# Fitting a minibinder to a stress-response A/B barrel protein

How do you cover a surface where small greasy side chains sit among charged and polar ones? A binder must shield the nonpolar patches from water without leaving buried polar groups short of partners. That is the problem at this site on a stress-response A/B barrel domain-containing protein from Rhodococcus. All structures and binding effects here are computed predictions, not measurements.

Target sequence: MLNHVVTFKWKQDISDEHIESFHEALSAVSEKIPEVVEYRYGRDLALKPGSGDYAISATFEDVPDFRTYLAHPDHVRLVQEFISVMAESYSSVQIEFASR

Starting minibinder, 80 residues: SMSAEEQIRAADKLAVMAKSKAEAARAKAEASGSKEDQEQHSLAEQNEEMVLQVMDTLSRGPASPDIEESIRILSRELSQ

Structure prediction before any mutation:
């Protein structure tokens, strides 16, 4: 299986309401894209200094399903409507793991 | 609605546009060094990546209303 992990650092002045709207949009994405096996996301808990502000963890059966997710219109909207205007920076990794 | 051939042709056209915009945004960011131009370059690269994923999805399966919608969204974004 494939796990796609993204961490974000927000631009200055991003409000809590803006972050909550993004959170709700992510919930809708998980419902609309069947290739997403598991979708976890949330604010950083501020447990360590230097941490990012927000993370997404998405699980797929394989690389083709991950690429279908990237091309999906609900993901394209998420990038254009939220990530592009909110993120100062982000980084991601894709890792392989054995299902349970 | 678009046929599979129409979706492929549209995605190919978007790839040319997205590559051209990313190259122009890169050149502008290199010339100015400004944060705003660097952000526009990053956004242009994101658009190019999404178009490439649309093309990959089309190469692996049948045409779909979902991919047609992605093409429409990206076409609006890449229009001047």
């Amino acid at each position: 299986m494939l796990n796609h992990v993204v961490t974000f650092k927000w631009k200055q002045d991003i409000s809590d309401e803006h972050i909550e709207s993004f959170h709700e949009a992510l919930s809708a994405v998980s419902e609309k894209i069947p290739e997403v096996v598991e979708y976890r996301y949330g604010r950083d808990l501020a447990l360590k200094p230097g941490s990012g502000d927000y993370a997404i963890s998405a699980t797929f059966e394989d690389v083709p399903d991950f690429r279908t997710y990237l091309a999906h219109p609900d993901h394209v909207r998420l990038v254009q409507e939220f990530i592009s205007v909110m993120a100062e920076s982000y980084s991601s990794v894709q890792i392989e793991f054995a299902s349970r | 609605s678009m046929s599979a051939e129409e979706q492929i042709r549209a995605a190919d056209k978007l790839a040319v546009m997205a590559k051209s915009k990313a190259e122009a945004a890169r050149a502008k960011a290199e010339a100015s060094g400004s944060k705003e131009d660097q952000e526009q370059h990053s956004l242009a690269e994101q658009n190019e990546e999404m178009v490439l994923q649309v093309m990959d999805t089309l190469s692996r399966g049948p045409a779909s209303p979902d991919i047609e919608e992605s093409i429409r969204i990206l076409s609006r974004e890449l229009s001047q």

The binder lays its second and third helices against a largely helical stretch of the target, from Pro64 to Ser84. Its second helix also reaches the target strand carrying Glu88 to Tyr90. Each mutant makes one substitution in the running best, which is initially the starting design.

## The end of the second helix

Is it fair to say that Arg60Tyr outperforms the running best? No, it is predicted to bind far worse. The binder's Arg60 rests against target Pro64 and hydrogen-bonds to that residue's backbone and to Thr68. Tyrosine trades all this for packing against target Arg67, and contacts shift elsewhere. The ring probably cannot stand in for arginine's long reach and hydrogen-bonding tip.

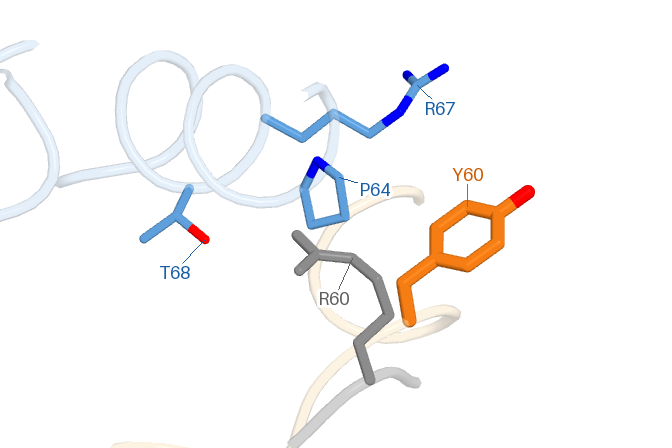
Arg60Tyr, with the old side chain gray, the new one orange, and target Pro64, Arg67 and Thr68 blue. The close-ups each come from a single predicted structure, whose polar contacts are dashed; a bond that most other predictions lack is treated as absent in the text.

Were the binder to carry Arg60Met, how would it fare? Far worse than the running best, by prediction. Methionine still lies against target Pro64 and also meets Arg67, but the hydrogen bonds are gone, as is the one from binder Asn47 to target Gln80. A flexible chain without the polar tip appears insufficient.

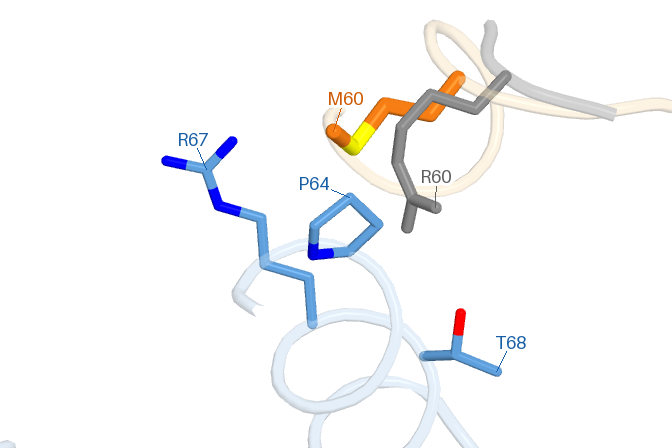
Arg60Met beside target Pro64, Arg67 and Thr68.

## The third helix against Pro73, Val76 and Arg77 of the target

Is binding preserved, improved or reduced following Leu74Phe? Predicted binding is greatly reduced. Both side chains contact target Val76, but with phenylalanine the binder's Asn47 and Glu77 lose touch with target Gln80. The ring finds no new partner, and its bulk may disturb how the helices sit.

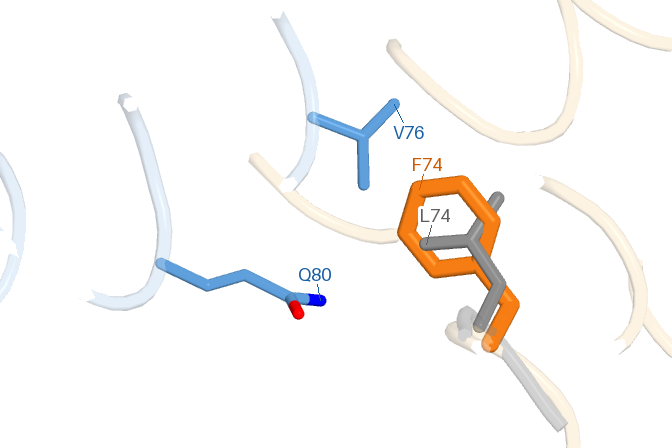
Leu74Phe with target Val76 and Gln80.

Does Glu69Asn leave the binder better or worse off than the running best? Worse, in the computed comparison. The binder's Glu69 leans on target Pro73 and forms a salt bridge with Arg77. The shorter, neutral asparagine keeps only the proline contact, so the missing charge pair is the likely cost.

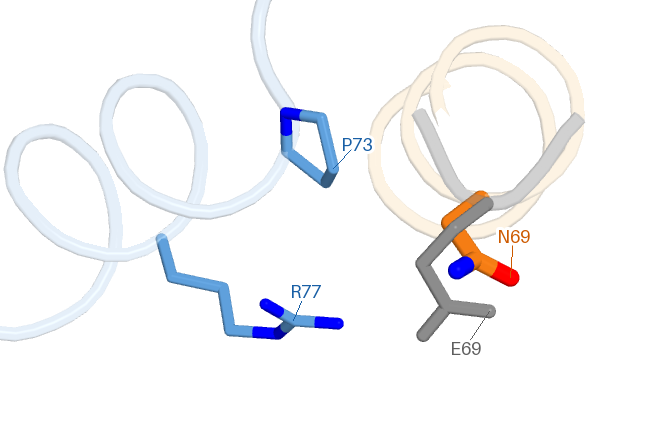
Glu69Asn near target Pro73 and Arg77.

If Ile73Gln were made, would binding suffer? Yes, it is expected to suffer badly. The binder's Ile73 covers target Pro73, Val76 and Arg77. Glutamine adds a hydrogen bond to the Pro73 backbone but gives up Arg77, and binder Asn47 loses its bond to target Gln80. Burying an amide means stripping away its water, a cost the new bond probably fails to repay.

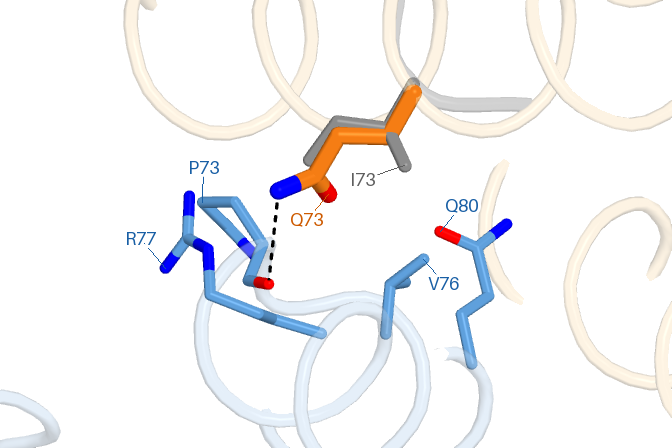
Ile73Gln among target Pro73, Val76, Arg77 and Gln80.

Would you say that Ile73Leu outperforms the running best? It does, by a large predicted margin, and it becomes the running best. Leucine keeps the packing against target Pro73, Val76 and Arg77, while its backbone gains a hydrogen bond to Gln80. Moving the side-chain branch one carbon outward generally suits a helix and may let this one settle better. The binder's Asn47 and Glu77 lose their contacts with target Gln80 here too, so those losses alone are unlikely to explain the earlier setbacks.

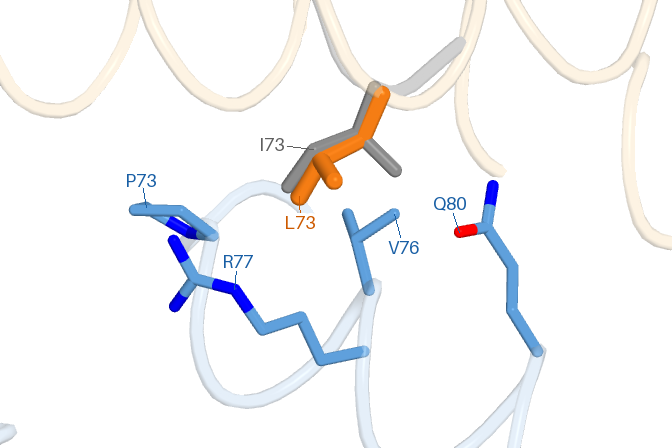
Ile73Leu among target Pro73, Val76, Arg77 and Gln80.

## The centre of the interface and its rim

How would a binder carrying Met50His fare against the running best, which now includes Leu73? It is predicted to do far worse. Met50, in the binder's second helix, nestles against target Val76 and Val79. The mutant cannot be placed reliably on the target, so its contacts are unknown. A rigid, polar ring is plausibly a poor match for those valines.

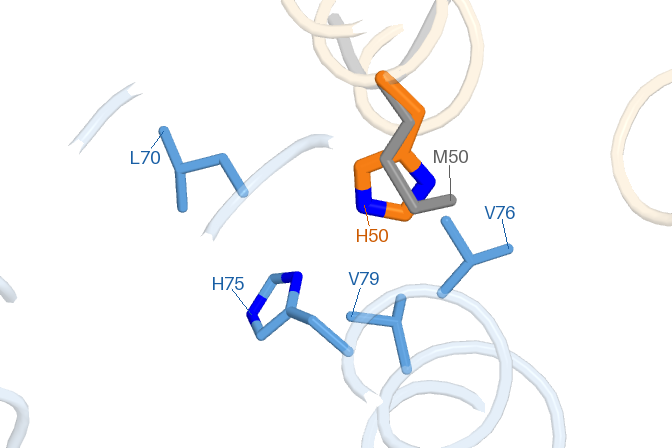
Met50His laid onto the earlier design's pose, with target Leu70, His75, Val76 and Val79.

Does Lys35Arg preserve, improve or reduce binding? Modelled binding is preserved, and Lys35 stays. This second-helix lysine forms a salt bridge with target Glu88, which arginine only grazes. The pairing may be worth little at the rim, where water competes for both charges.

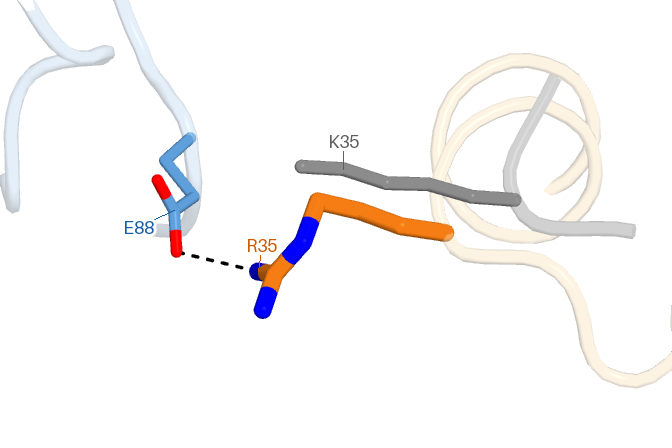
Lys35Arg beside target Glu88.

Is the binder better or worse off with Asp66Asn? Neither, as the predictions are about equal, and the substitution is not kept. Asp66, in the binder's third helix, touches target Pro73, and asparagine touches His72 as well. Neither the negative charge nor the added contact seems to matter much.

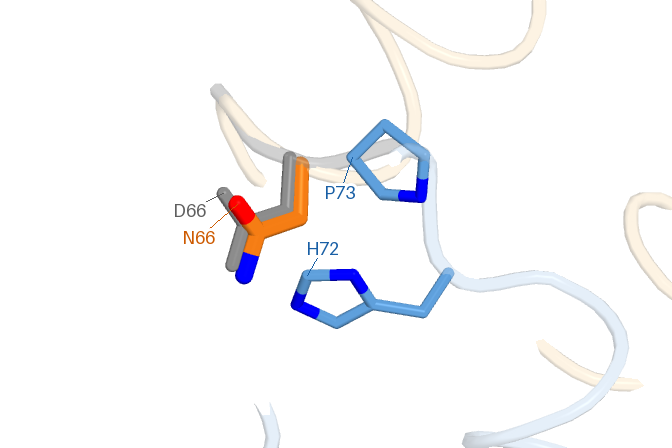
Asp66Asn with target His72 and Pro73.

Would binding suffer with Val54Phe? Yes, the predicted loss is large. Either residue meets target Ala71 from the second helix, but with phenylalanine, binder Gln53 comes away from Ala71 and binder Arg60 from target Pro64. This suggests that the ring props open a closely fitting part of the interface.

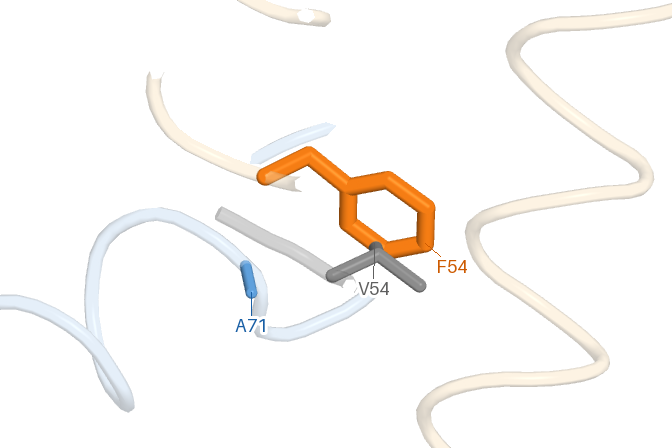
Val54Phe facing target Ala71.

Is it true that Ser70Ile outperforms the running best? No, its computed binding falls far short. Ser70, in the binder's third helix, hydrogen-bonds to the backbone of target Ala71. No trustworthy bound arrangement emerges for the mutant. Isoleucine has no hydroxyl to make that bond and probably needs more room than is available.

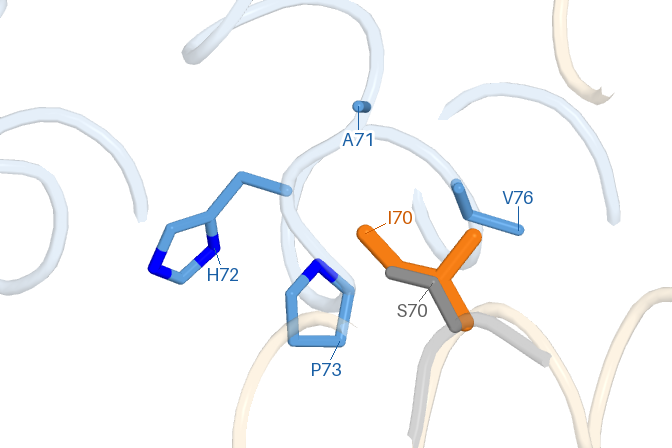
Ser70Ile laid onto the earlier design's pose, with target Ala71, His72, Pro73 and Val76.

Were the binder to carry Ser70Glu, how would it compare? The prediction is far worse, again with the binder's placement uncertain. Charged glutamate cannot donate serine's hydrogen bond to the backbone of target Ala71. Since both a greasy and a charged replacement fail, the position seems to call for small size, a hydrogen-bond donor, or both.

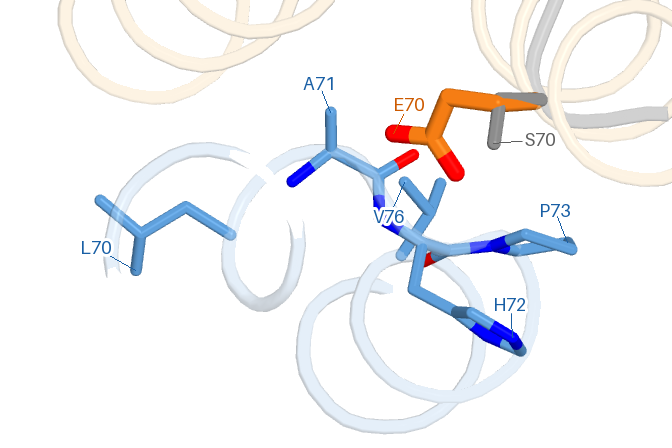
Ser70Glu laid onto the earlier design's pose, with target Leu70, Ala71, His72, Pro73 and Val76.

## Along the second helix

Is binding preserved, improved or reduced after Glu39Ile? It is predicted to improve, and Ile39 joins Leu73 in the running best. The binder's Glu39 holds a negative charge near target Glu88, whereas isoleucine lies along target Ala87, Glu88, Ser89 and Tyr90. Binder Ser42 now packs against Tyr90 and hydrogen-bonds to it through its own backbone, and binder Gln46 reaches target Val79, although binder Asp56 loses its salt bridge with target Arg67. Relief of repulsion and the new packing probably both help, but this mutant cannot separate them.

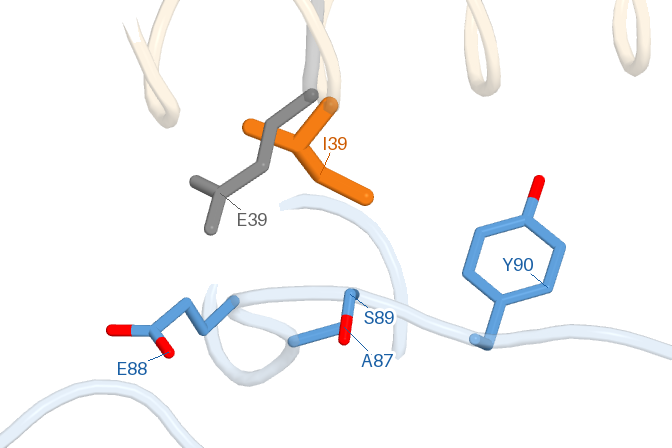
Glu39Ile, with the old binder laid onto the new pose, beside target Ala87, Glu88, Ser89 and Tyr90.

Does Arg60Val leave the binder holding the target better or worse than this running best? Worse, according to the prediction. By now the binder's Arg60 only brushes target Pro64 and Thr68. Valine makes no lasting contact, and binder Gln53 slips off target Ala71, as it does with tyrosine or methionine at position 60. Even a loosely engaged arginine may help seat this end of the helix.

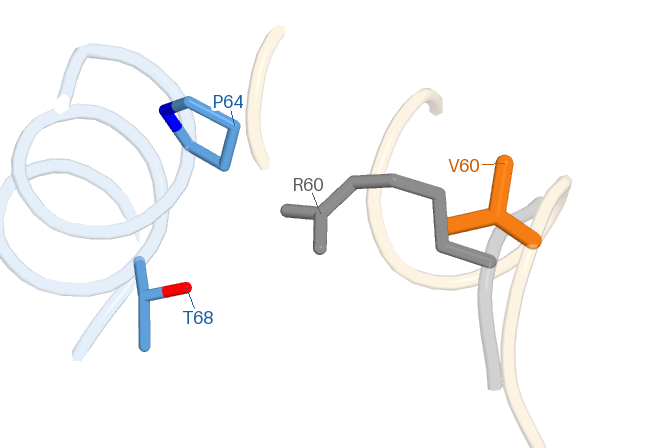
Arg60Val near target Pro64 and Thr68.

If Gln53Tyr were made, would binding suffer? No, it is expected to hold steady, and Gln53 stays. The binder's glutamine spans target Arg67, Leu70 and Ala71. Tyrosine keeps Arg67 and Leu70 but not Ala71, while the salt bridge from binder Asp56 to target Arg67 returns. The gain and loss may roughly cancel.

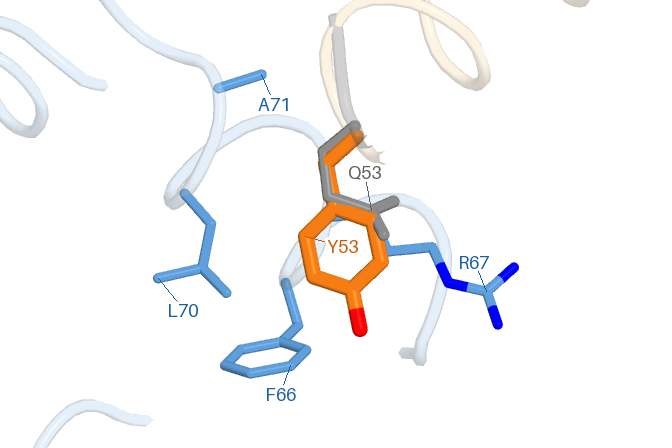
Gln53Tyr with target Phe66, Arg67, Leu70 and Ala71.

## Around the edges

Can we say that Asp66Gly outperforms the running best? No, the two are on par in the predictions, so Asp66 remains. Where aspartate rests on target Pro73, glycine scarcely reaches it. Together with the asparagine mutant, this suggests that the side chain here contributes little.

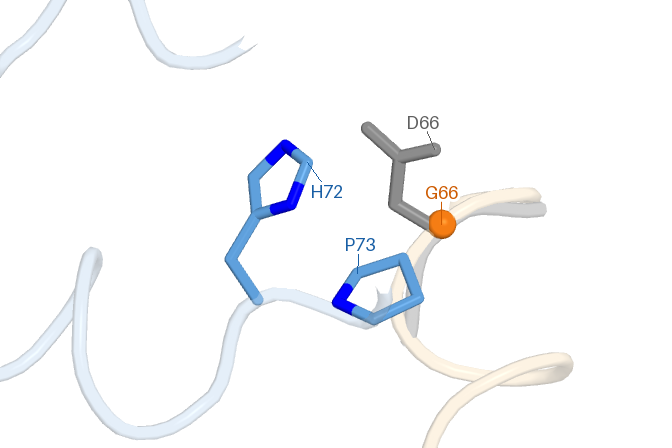
Asp66Gly beside target His72 and Pro73.

How would the binder fare with Met55Lys? Its expected binding is level with the running best, which stays as it is. Neither residue keeps in contact with the target from this second-helix position. Each step along a helix turns about 100 degrees, which probably explains how a tolerant position can sit beside the binder's sensitive Val54.

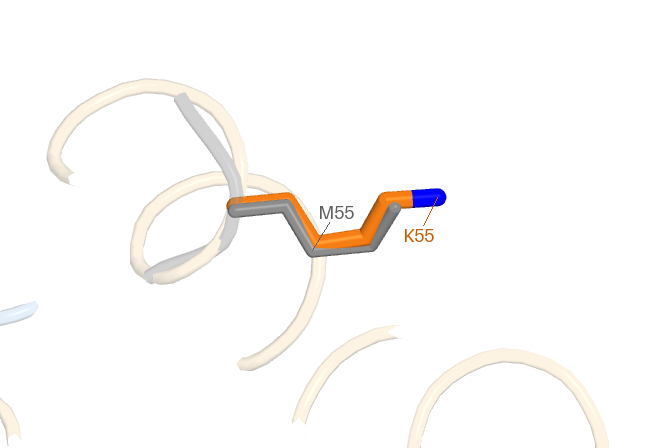
Met55Lys, with no target residue close enough to be drawn.

Is binding preserved, improved or reduced by Glu36Asp? It is preserved in the computed comparison, and the substitution is not carried forward. In the running best, second-helix Glu36 forms a salt bridge with target Lys11, while the shorter aspartate has no stable partner on the target. As at binder position 35, a peripheral charge pair appears dispensable.

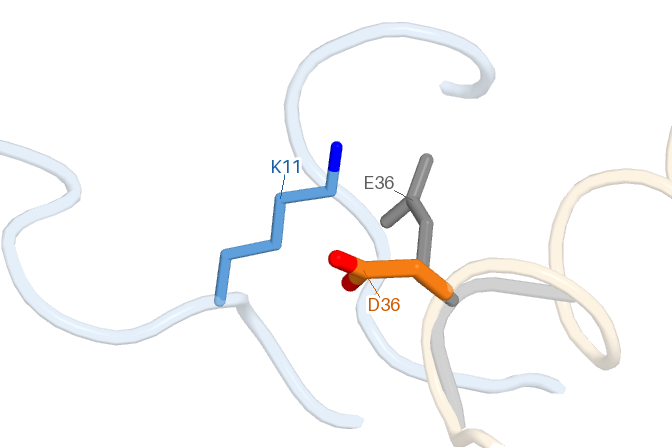
Glu36Asp near target Lys11.

Does Ser42Ala leave the binder holding the target better or worse than the running best? Neither, since predicted binding is about equal, and Ser42 is retained. Both residues pack against target Tyr90 and hydrogen-bond to it through the backbone of the binder's second helix. Alanine offers the same backbone, so the hydroxyl seems unnecessary.

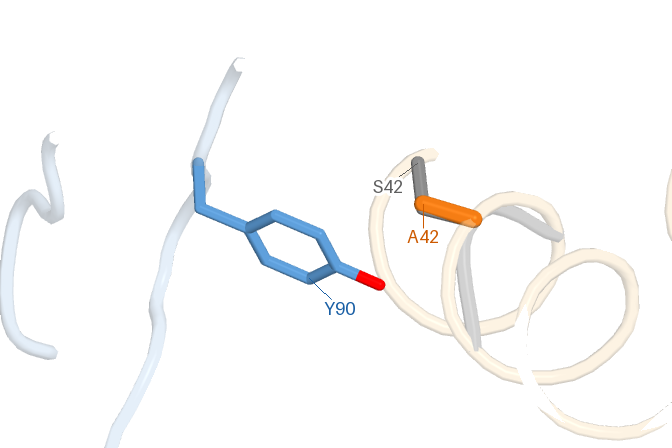
Ser42Ala beside target Tyr90.

## The whole interface

The best design overall carries Glu39Ile and Ile73Leu. It is predicted to bind far better than the start, and its interface is modelled with confidence.

Final sequence: SMSAEEQIRAADKLAVMAKSKAEAARAKAEASGSKEDQIQHSLAEQNEEMVLQVMDTLSRGPASPDIEESIRLLSRELSQ

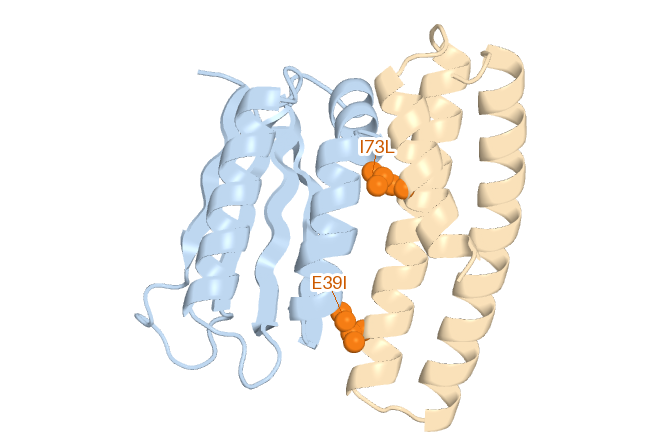
The final complex, with the target pale blue, the binder pale orange, and the side chains that differ from the start as orange spheres.

What does this target want from a binder? The predictions favor aliphatic side chains of matching shape: Leu73 over target Pro73, Val76 and Arg77, Leu74 against Val76, Met50 against His75, Val76 and Val79, and Val54 against Ala71. At the target's strand, they prefer isoleucine at binder position 39 to an acid beside Glu88.

They also favor a few specific polar residues on the binder: a small Ser70 bonded to the backbone of target Ala71, Glu69 paired with target Arg77, and Arg60 near target Pro64 and Thr68, though its final contacts are faint. Binder positions 35, 36, 42, 53, 55 and 66 tolerate the substitutions tried, without a clear gain.

The predictions argue against phenylalanine at binder positions 54 and 74, polar replacements at 50 and 73, larger side chains at 70, and giving up the arginine at 60 or the glutamate at 69.